A glycine in the middle of a helix leaves a bare patch on the target's surface, beside a hollow lined with phenylalanine, leucine and methionine. This site belongs to the ethyl tert-butyl ether degradation protein EthD from Novosphingobium, and the binder was a 91-residue helical minibinder. All structures and changes in binding described here were predicted by a computational model, and none was observed experimentally.

Target sequence: MVKMRMIALTTPKPGREQEFHDWYNNCHLPELVNQFGFTQASRWELVAKLMGSDTNPYLAIYEWEAEDPMAFLGQMGEAAQSGKLTQSDAQDFGTCYTAVFQALGEPVLPS

Starting binder sequence: EEEEEEEEERRRRARLALLQILFMFLLGGPITSEDIREFASRFKEETEKGDDPWDVLIEVLEELADRLGANPNVRKNAKEFIKQYVKRYQR

The two are predicted to dock like this:
Amino acid sequence: MVKMRMIALTTPKPGREQEFHDWYNNCHLPELVNQFGFTQASRWELVAKLMGSDTNPYLAIYEWEAEDPMAFLGQMGEAAQSGKLTQSDAQDFGTCYTAVFQALGEPVLPS
Amino acid sequence: EEEEEEEEERRRRARLALLQILFMFLLGGPITSEDIREFASRFKEETEKGDDPWDVLIEVLEELADRLGANPNVRKNAKEFIKQYVKRYQR
């Protein structure tokens, strides 16, 4: 099994921040976790930019394990054809960033 | 026969690649479950007419990019994903 993560860096449309958060918290994350094989998902807010360019103020992290990192998303694509996800247009899709990562090794823990 | 079984497997693999890409866009938010159903239905219709499944996959992805007003990175990333999938699974 390979440990997987997807990150989504997102920005709400101007003036629709509360609508965006309500949808994400009450619909989007729960629906994705409950309908698809993610083991958990969490949301994070940008506190500080330390190095690099500007980035989105909100981050979601989706986690799962797979035998084949690429095949999992296809199986979930099958499920999505029959599922119902509540949609929102409160997010600025022109500036979002989504990427899927696999683990390179075990976590490093304090001694 | 052997050729028919190989062609059916090619169609199945290309369909899975399409669904993987569409699901990634669903998770990123720019498309809906209805969009997934629409593009999957189009893939089925075009491949049943005898069109090559991998050519149909590319056509569908280009149309998706056009509909979304996608920036160049969305198109580039979709094409790179297809290349990785073909390299990994089309053997």

The binder's first helix lay across that glycine, Gly77, with binder Phe23 and Leu27 reaching into the hollow. Its second helix met target Gln81, and its fourth met target Asp68 and Met70. Substitutions always refer to the binder, and each trial was compared with the working design, the best one up to that point.

## Trial 1

L19R/L26K/G28N gave a predicted loss and was set aside. Leu19 had rested on target Gly77 and Glu78, and Leu26 on target Leu85. Replacing both with charged side chains may have spoiled this packing, but the model could not place the variant reliably, so its contacts were unknown.

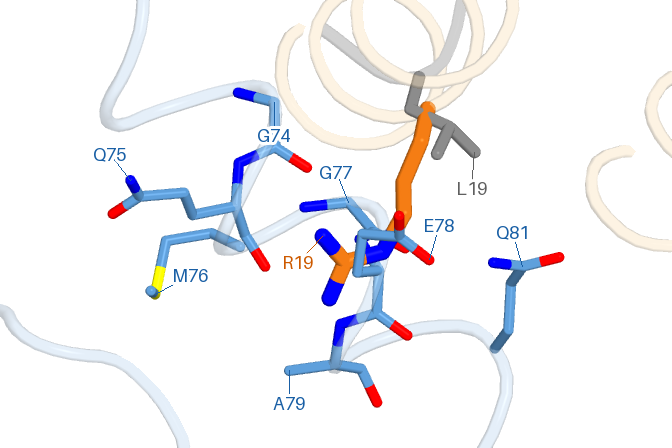
L19R overlaid on the earlier pose near target Gly77 and Glu78, with the old side chain gray, the new one orange and target residues blue. These views use one predicted model apiece and draw its polar contacts as dashes; a bond that most other predictions lack is treated as absent in the text.

## Trial 2

L19A/L27P/R88Q was expected to reduce affinity and was dropped. Leu27 had touched target Met6, Leu32 and Phe38, and proline could have distorted its helix. The variant also shortened residue 19 and removed Arg88's salt bridge to target Asp68. No dependable binding mode emerged to separate these effects.

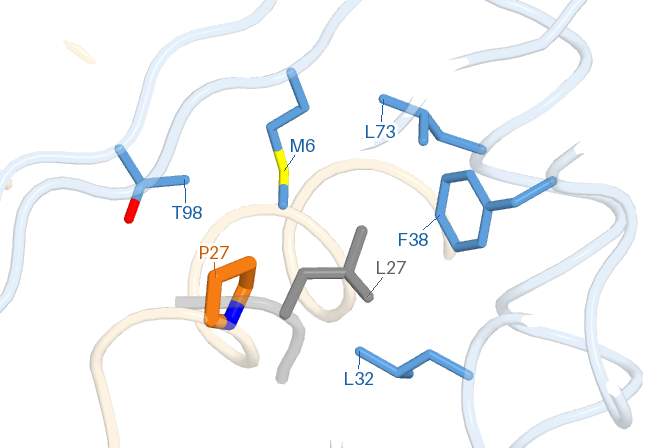
L27P overlaid on the earlier pose, among target Met6, Leu32 and Phe38.

## Trial 3

L19M produced a large predicted gain and became the working design. Methionine kept leucine's contacts with target Gly77 and Glu78 and also reached Gly74. Its flexible, unbranched chain probably lay better along the flat surface left by the glycines. The gain came despite Tyr89 losing its hydrogen bond to target Asp68.

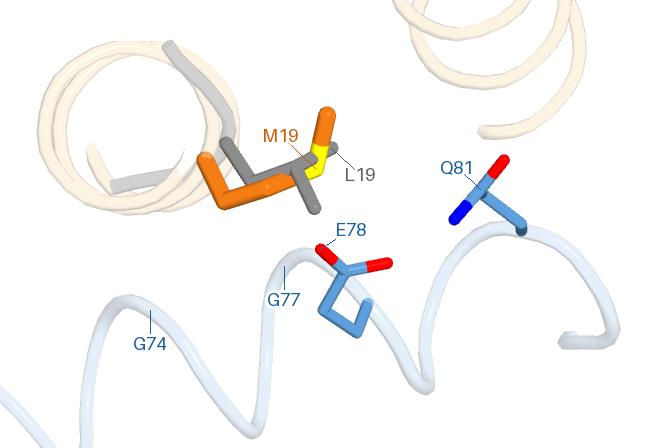
L19M beside target Gly74, Gly77 and Glu78.

## Trial 4

M19L/Q20A/R91Q left predicted binding about the same and was not kept. Leu19 gave up target Gly74, while Ala20 lost glutamine's hydrogen bond to the target Met70 backbone but still touched Leu73. Residue 91 had no lasting contact either way. Since reversing L19M should have been costly, another substitution may have compensated.

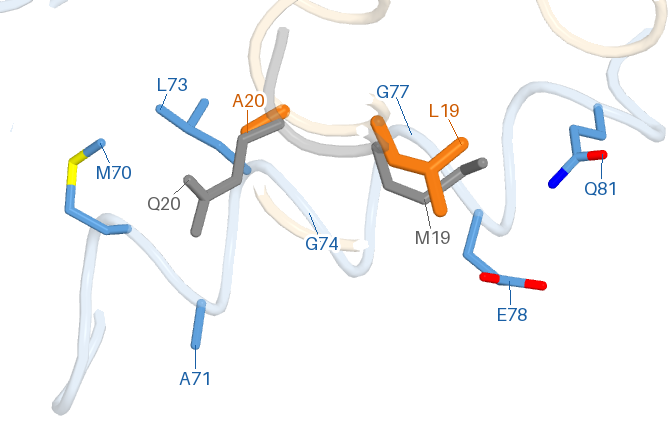
M19L and Q20A facing target Met70, Leu73, Gly74 and Gly77.

## Trial 5

S33P was expected to enhance affinity and was carried forward. Serine had hydrogen-bonded to the backbone of target Ala80, whereas proline lay against target Leu85. That nonpolar contact may have been worth more, and proline often suits the start of a helix, here the binder's second.

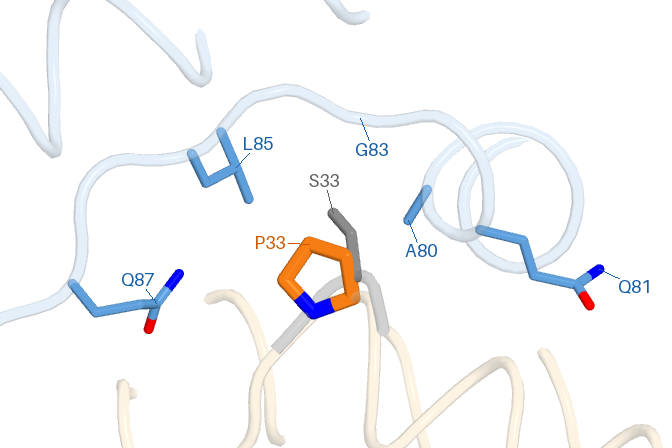
S33P near target Ala80 and Leu85.

## Trial 6

L16Y/Q20R/P30V was much less likely to bind, by the model, and was discarded. Tyr16 only grazed target Gly74, which leucine had covered. Arg20 lay along target Met70, Leu73 and Gly74 without glutamine's backbone hydrogen bond, and Val30 kept proline's contact with target Phe93. The larger side chains at 16 and 20 may have fitted poorly so near the target helix.

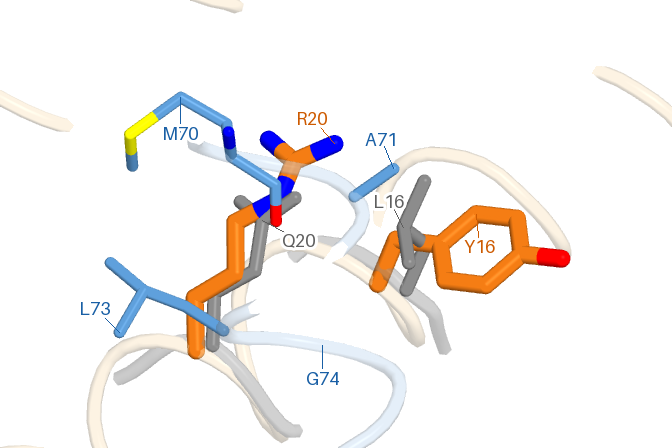
Q20R and L16Y opposite target Met70, Leu73 and Gly74.

## Trial 7

Q20A/P30I/Y85E brought a predicted gain and became the working design. Ala20 again traded the backbone hydrogen bond for a compact fit on target Leu73. Ile30 touched target Cys96 as well as Phe93, while Glu85 only brushed target Met70. Binder Leu16 and Met19 newly reached target Ala71 and Gln81, respectively, suggesting a closer-seated helix, though no single substitution could be credited.

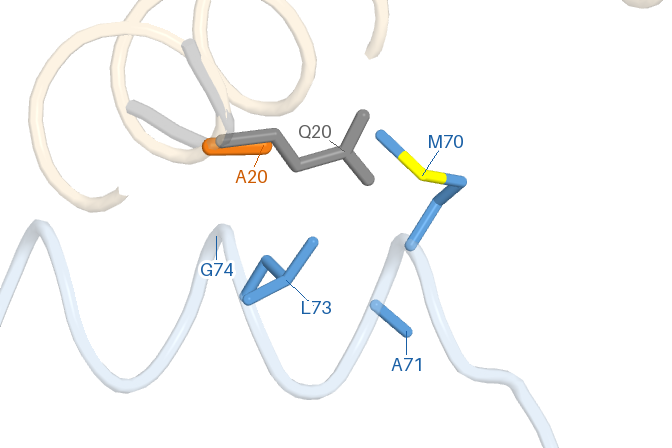
Q20A beside target Met70 and Leu73.

## Trial 8

V74Q made no appreciable difference to predicted affinity and was not retained. Valine had made no lasting contact, whereas glutamine touched target Phe93 and hydrogen-bonded to its backbone. Binder Leu68, Ala70 and Asn71 also engaged this target loop. The added contacts did not explain the unchanged result.

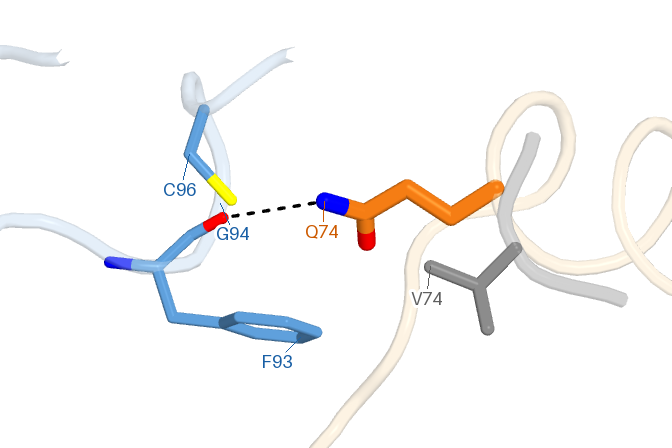
V74Q next to target Phe93, Gly94 and Cys96.

## Trial 9

With I30V/R37M/F81L, predicted binding stayed about level, and the working design stood. Val30 lost target Cys96 but held Phe93. Met37 still lay on target Gln81 without arginine's hydrogen bond to its backbone, and Leu81 took over phenylalanine's contact with target Met70. The retained packing apparently sufficed.

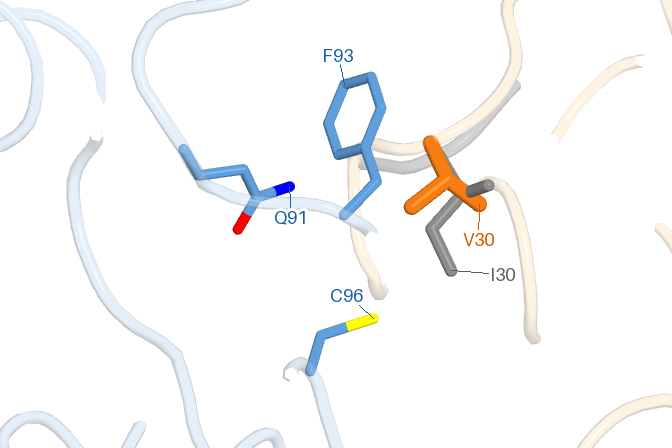
I30V near target Phe93 and Cys96.

## Trial 10

The M24Y variant was expected to be a weaker binder and was rejected. Methionine had spanned target Leu73 and Val100. Tyrosine left Leu73, lay on Thr98 and Val100, and hydrogen-bonded to the backbone of Thr98 and Ala99. Binder Ile30 lost target Cys96, and binder Phe81 lost target Met70, so the rigid ring may have shifted the binder at the expense of nonpolar packing.

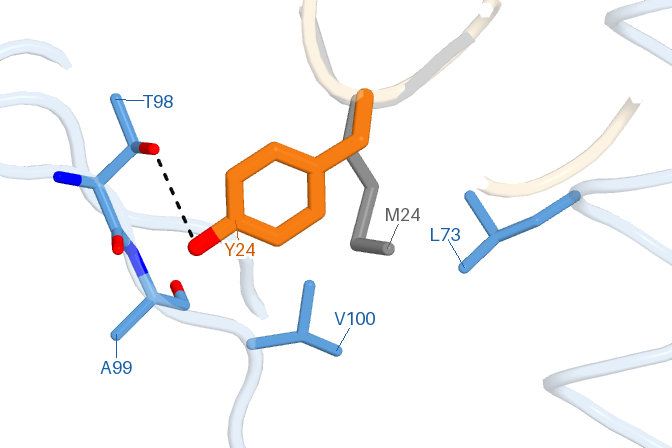
M24Y among target Leu73, Thr98, Ala99 and Val100.

## Trial 11

N71L was roughly neutral for predicted binding and was not adopted. Asparagine had only skimmed target Phe93 and Gly94, and leucine skimmed Gly94 alone. This loop position probably lay too far out for a hydrophobic side chain to bury much surface.

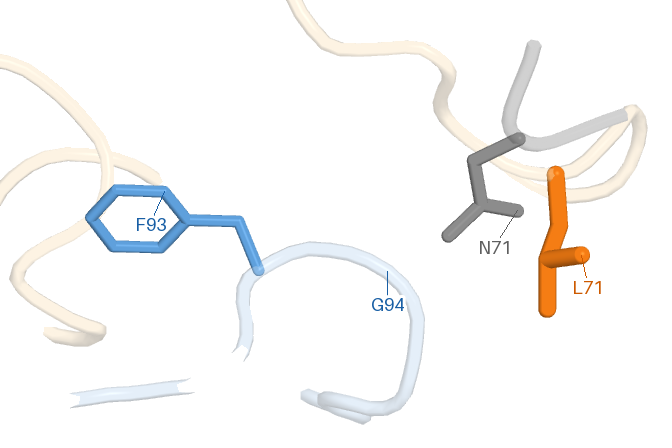
N71L near target Phe93 and Gly94.

## Trial 12

G29Q led to a predicted loss, so glycine stayed. It had sat close to target Trp23, His28, Ser88, Gln91 and Phe93. Glutamine pressed on Trp23, but the backbone hydrogen bonds from binder Leu27 to target His28 and from binder Gly28 to target Gln91 disappeared. The added side chain probably pushed this tight turn away.

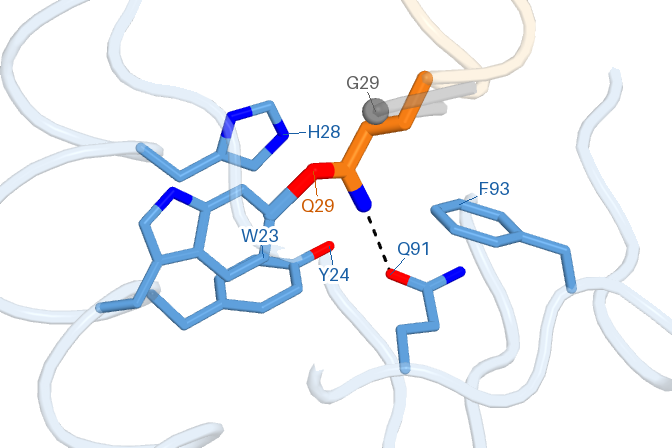
G29Q among target Trp23, His28, Gln91 and Phe93.

## Trial 13

R15H/M19R/A20Y was expected to reduce affinity sharply and was abandoned. His15 lost arginine's salt bridge to target Glu78. Arg19 formed one instead, but gave up methionine's contacts with target Gly77 and Gln81. Tyr20 lay on target Met70 and Leu73, while binder Phe23 lost target Phe38 and binder Met24 lost Leu73. The bulkier residues may have lifted the helix from the hollow.

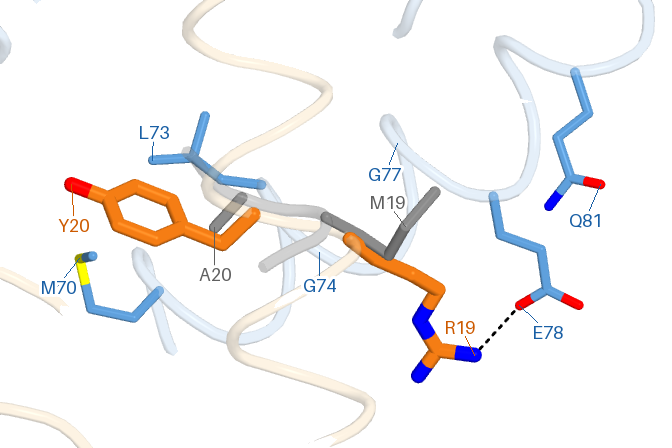
M19R and A20Y facing target Met70, Leu73, Gly77 and Glu78.

## Trial 14

M19Q/F23I/E85D caused a large predicted loss and went no further. Phe23 had nestled among target Phe36, Phe38, Leu73, Met76, Gly77 and Ala80, a space that shorter, branched isoleucine might not fill. Residue 19 also became polar, while residue 85 had hardly touched the target. The model found no reliable placement, leaving the cause uncertain.

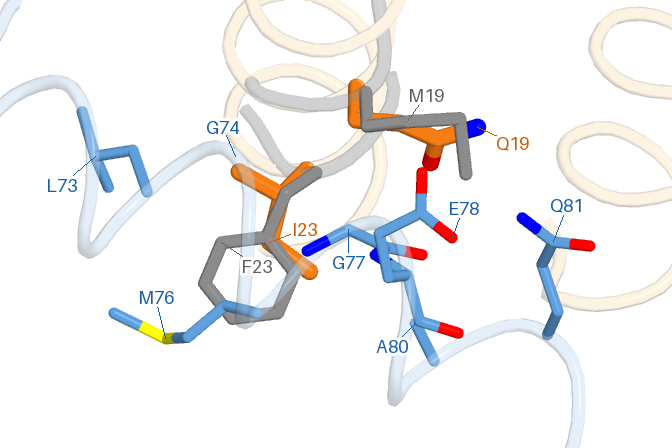
F23I and M19Q near target Leu73, Met76, Gly77 and Ala80.

## Trial 15

F23H was expected to make a far weaker binder and was discarded. Again the complex could not be modelled with confidence, but this time position 23 alone had changed. Histidine kept a ring, yet a smaller, polar one, probably ill-suited to the nonpolar pocket formed by target Phe36, Phe38, Leu73 and Met76.

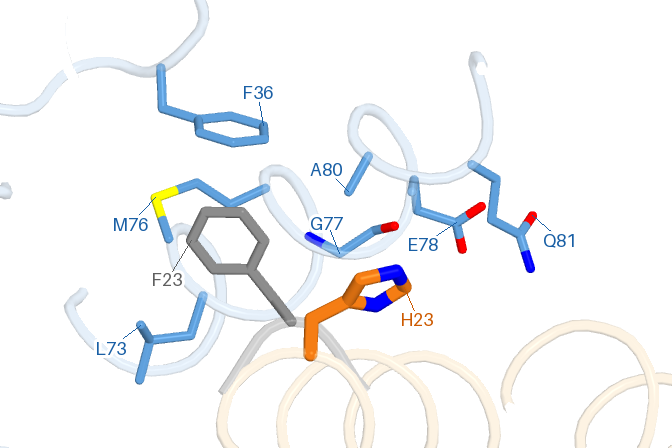
F23H beside target Phe36, Leu73 and Met76.

## Trial 16

R88L left expected affinity essentially unchanged and was not kept. In the working design, Arg88 only brushed target Asp68 and Met70, and leucine made no persistent contact. The starting design's salt bridge had already lapsed, so there was probably little to lose.

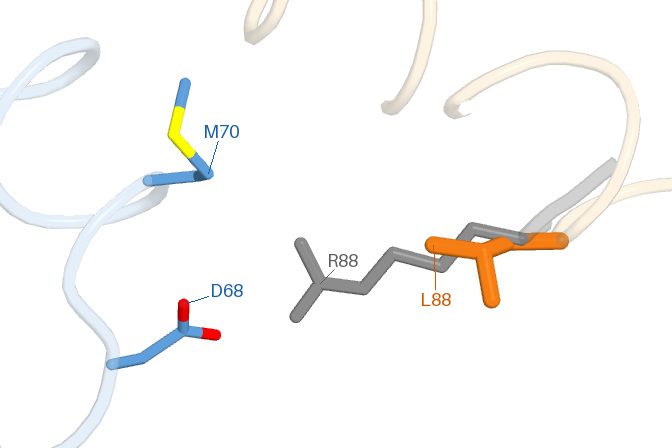
R88L near target Asp68 and Met70.

## Trial 17

L27V/D66R/V74Q was more likely to bind, by the model, and became the working design. Val27 kept target Met6, Leu32 and Phe38 and the backbone hydrogen bond to His28, and added Tyr62. Binder Phe23 gained target Met6 and left Ala80, suggesting a deeper seat. Gln74 hydrogen-bonded to the backbone of target Phe93 and Cys96, while residue 66 stayed clear of the target. V74Q alone had been neutral, so the gain probably needed at least one of the other substitutions.

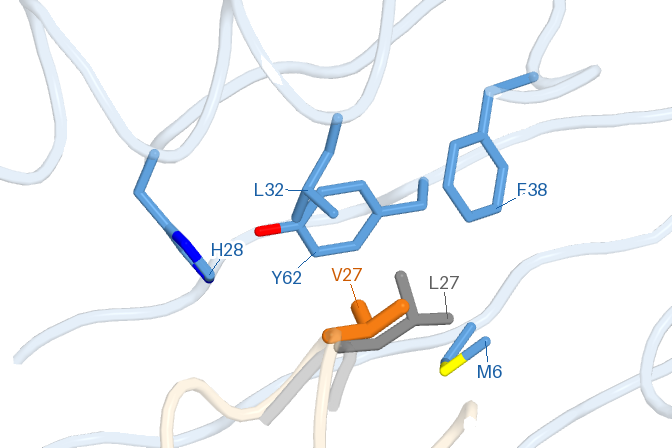
L27V among target Met6, His28, Leu32, Phe38 and Tyr62.

## Trial 18

G28A had little effect on predicted binding and was not carried forward. Alanine preserved glycine's backbone hydrogen bond to target Gln91, although binder Gln74 lost its bond to target Phe93. There seemed to be room for a methyl group, but no benefit from it.

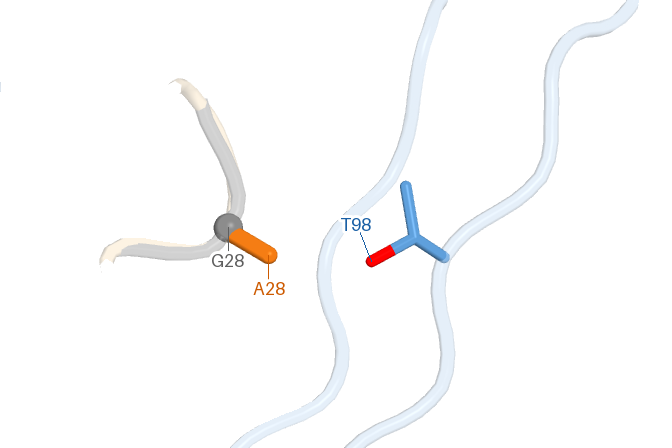
G28A near target Thr98.

## The final design and the site's preferences

The best design overall came from trial 17 and carried L19M/Q20A/L27V/P30I/S33P/D66R/V74Q/Y85E. Its interface was modelled with confidence, and it was expected to be a far stronger binder than the starting design.

Final binder sequence: EEEEEEEEERRRRARLALMAILFMFLVGGIITPEDIREFASRFKEETEKGDDPWDVLIEVLEELARRLGANPNQRKNAKEFIKQEVKRYQR

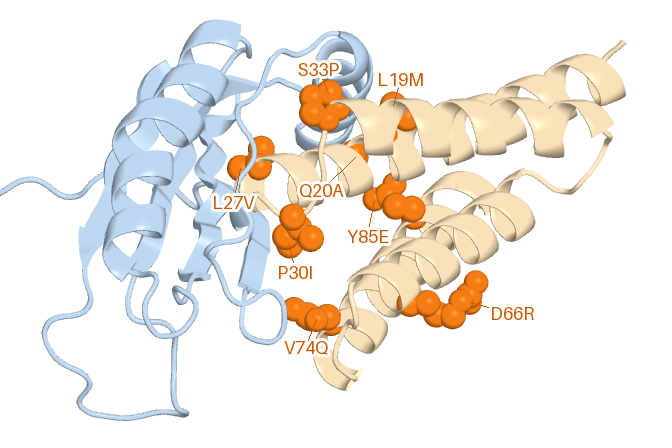
The final complex, with the target pale blue, the binder pale orange and side chains that differ from the start as orange spheres.

The predictions favored a nonpolar face on the binder's first helix: phenylalanine at 23 in the pocket around target Phe36, Phe38 and Met76, methionine at 19 across target Gly74 and Gly77, and methionine at 24 beside target Val100. Glycine at 29 suited the tight turn, and proline at 33 suited target Leu85. Alanine at 20, valine at 27 and isoleucine at 30 were favored only as parts of combinations. Arg15 paired with target Glu78 at the rim but was never tested alone.

The model disfavored histidine at 23, tyrosine at 24 and glutamine at 29, as well as combinations with bulky residues at 20, charged or polar ones at 19, or proline at 27. Binder positions 28, 71, 74 and 88 each tolerated a single substitution. Overall, the predictions favored close nonpolar packing with intact backbone hydrogen bonds at the turn over additional polar contacts.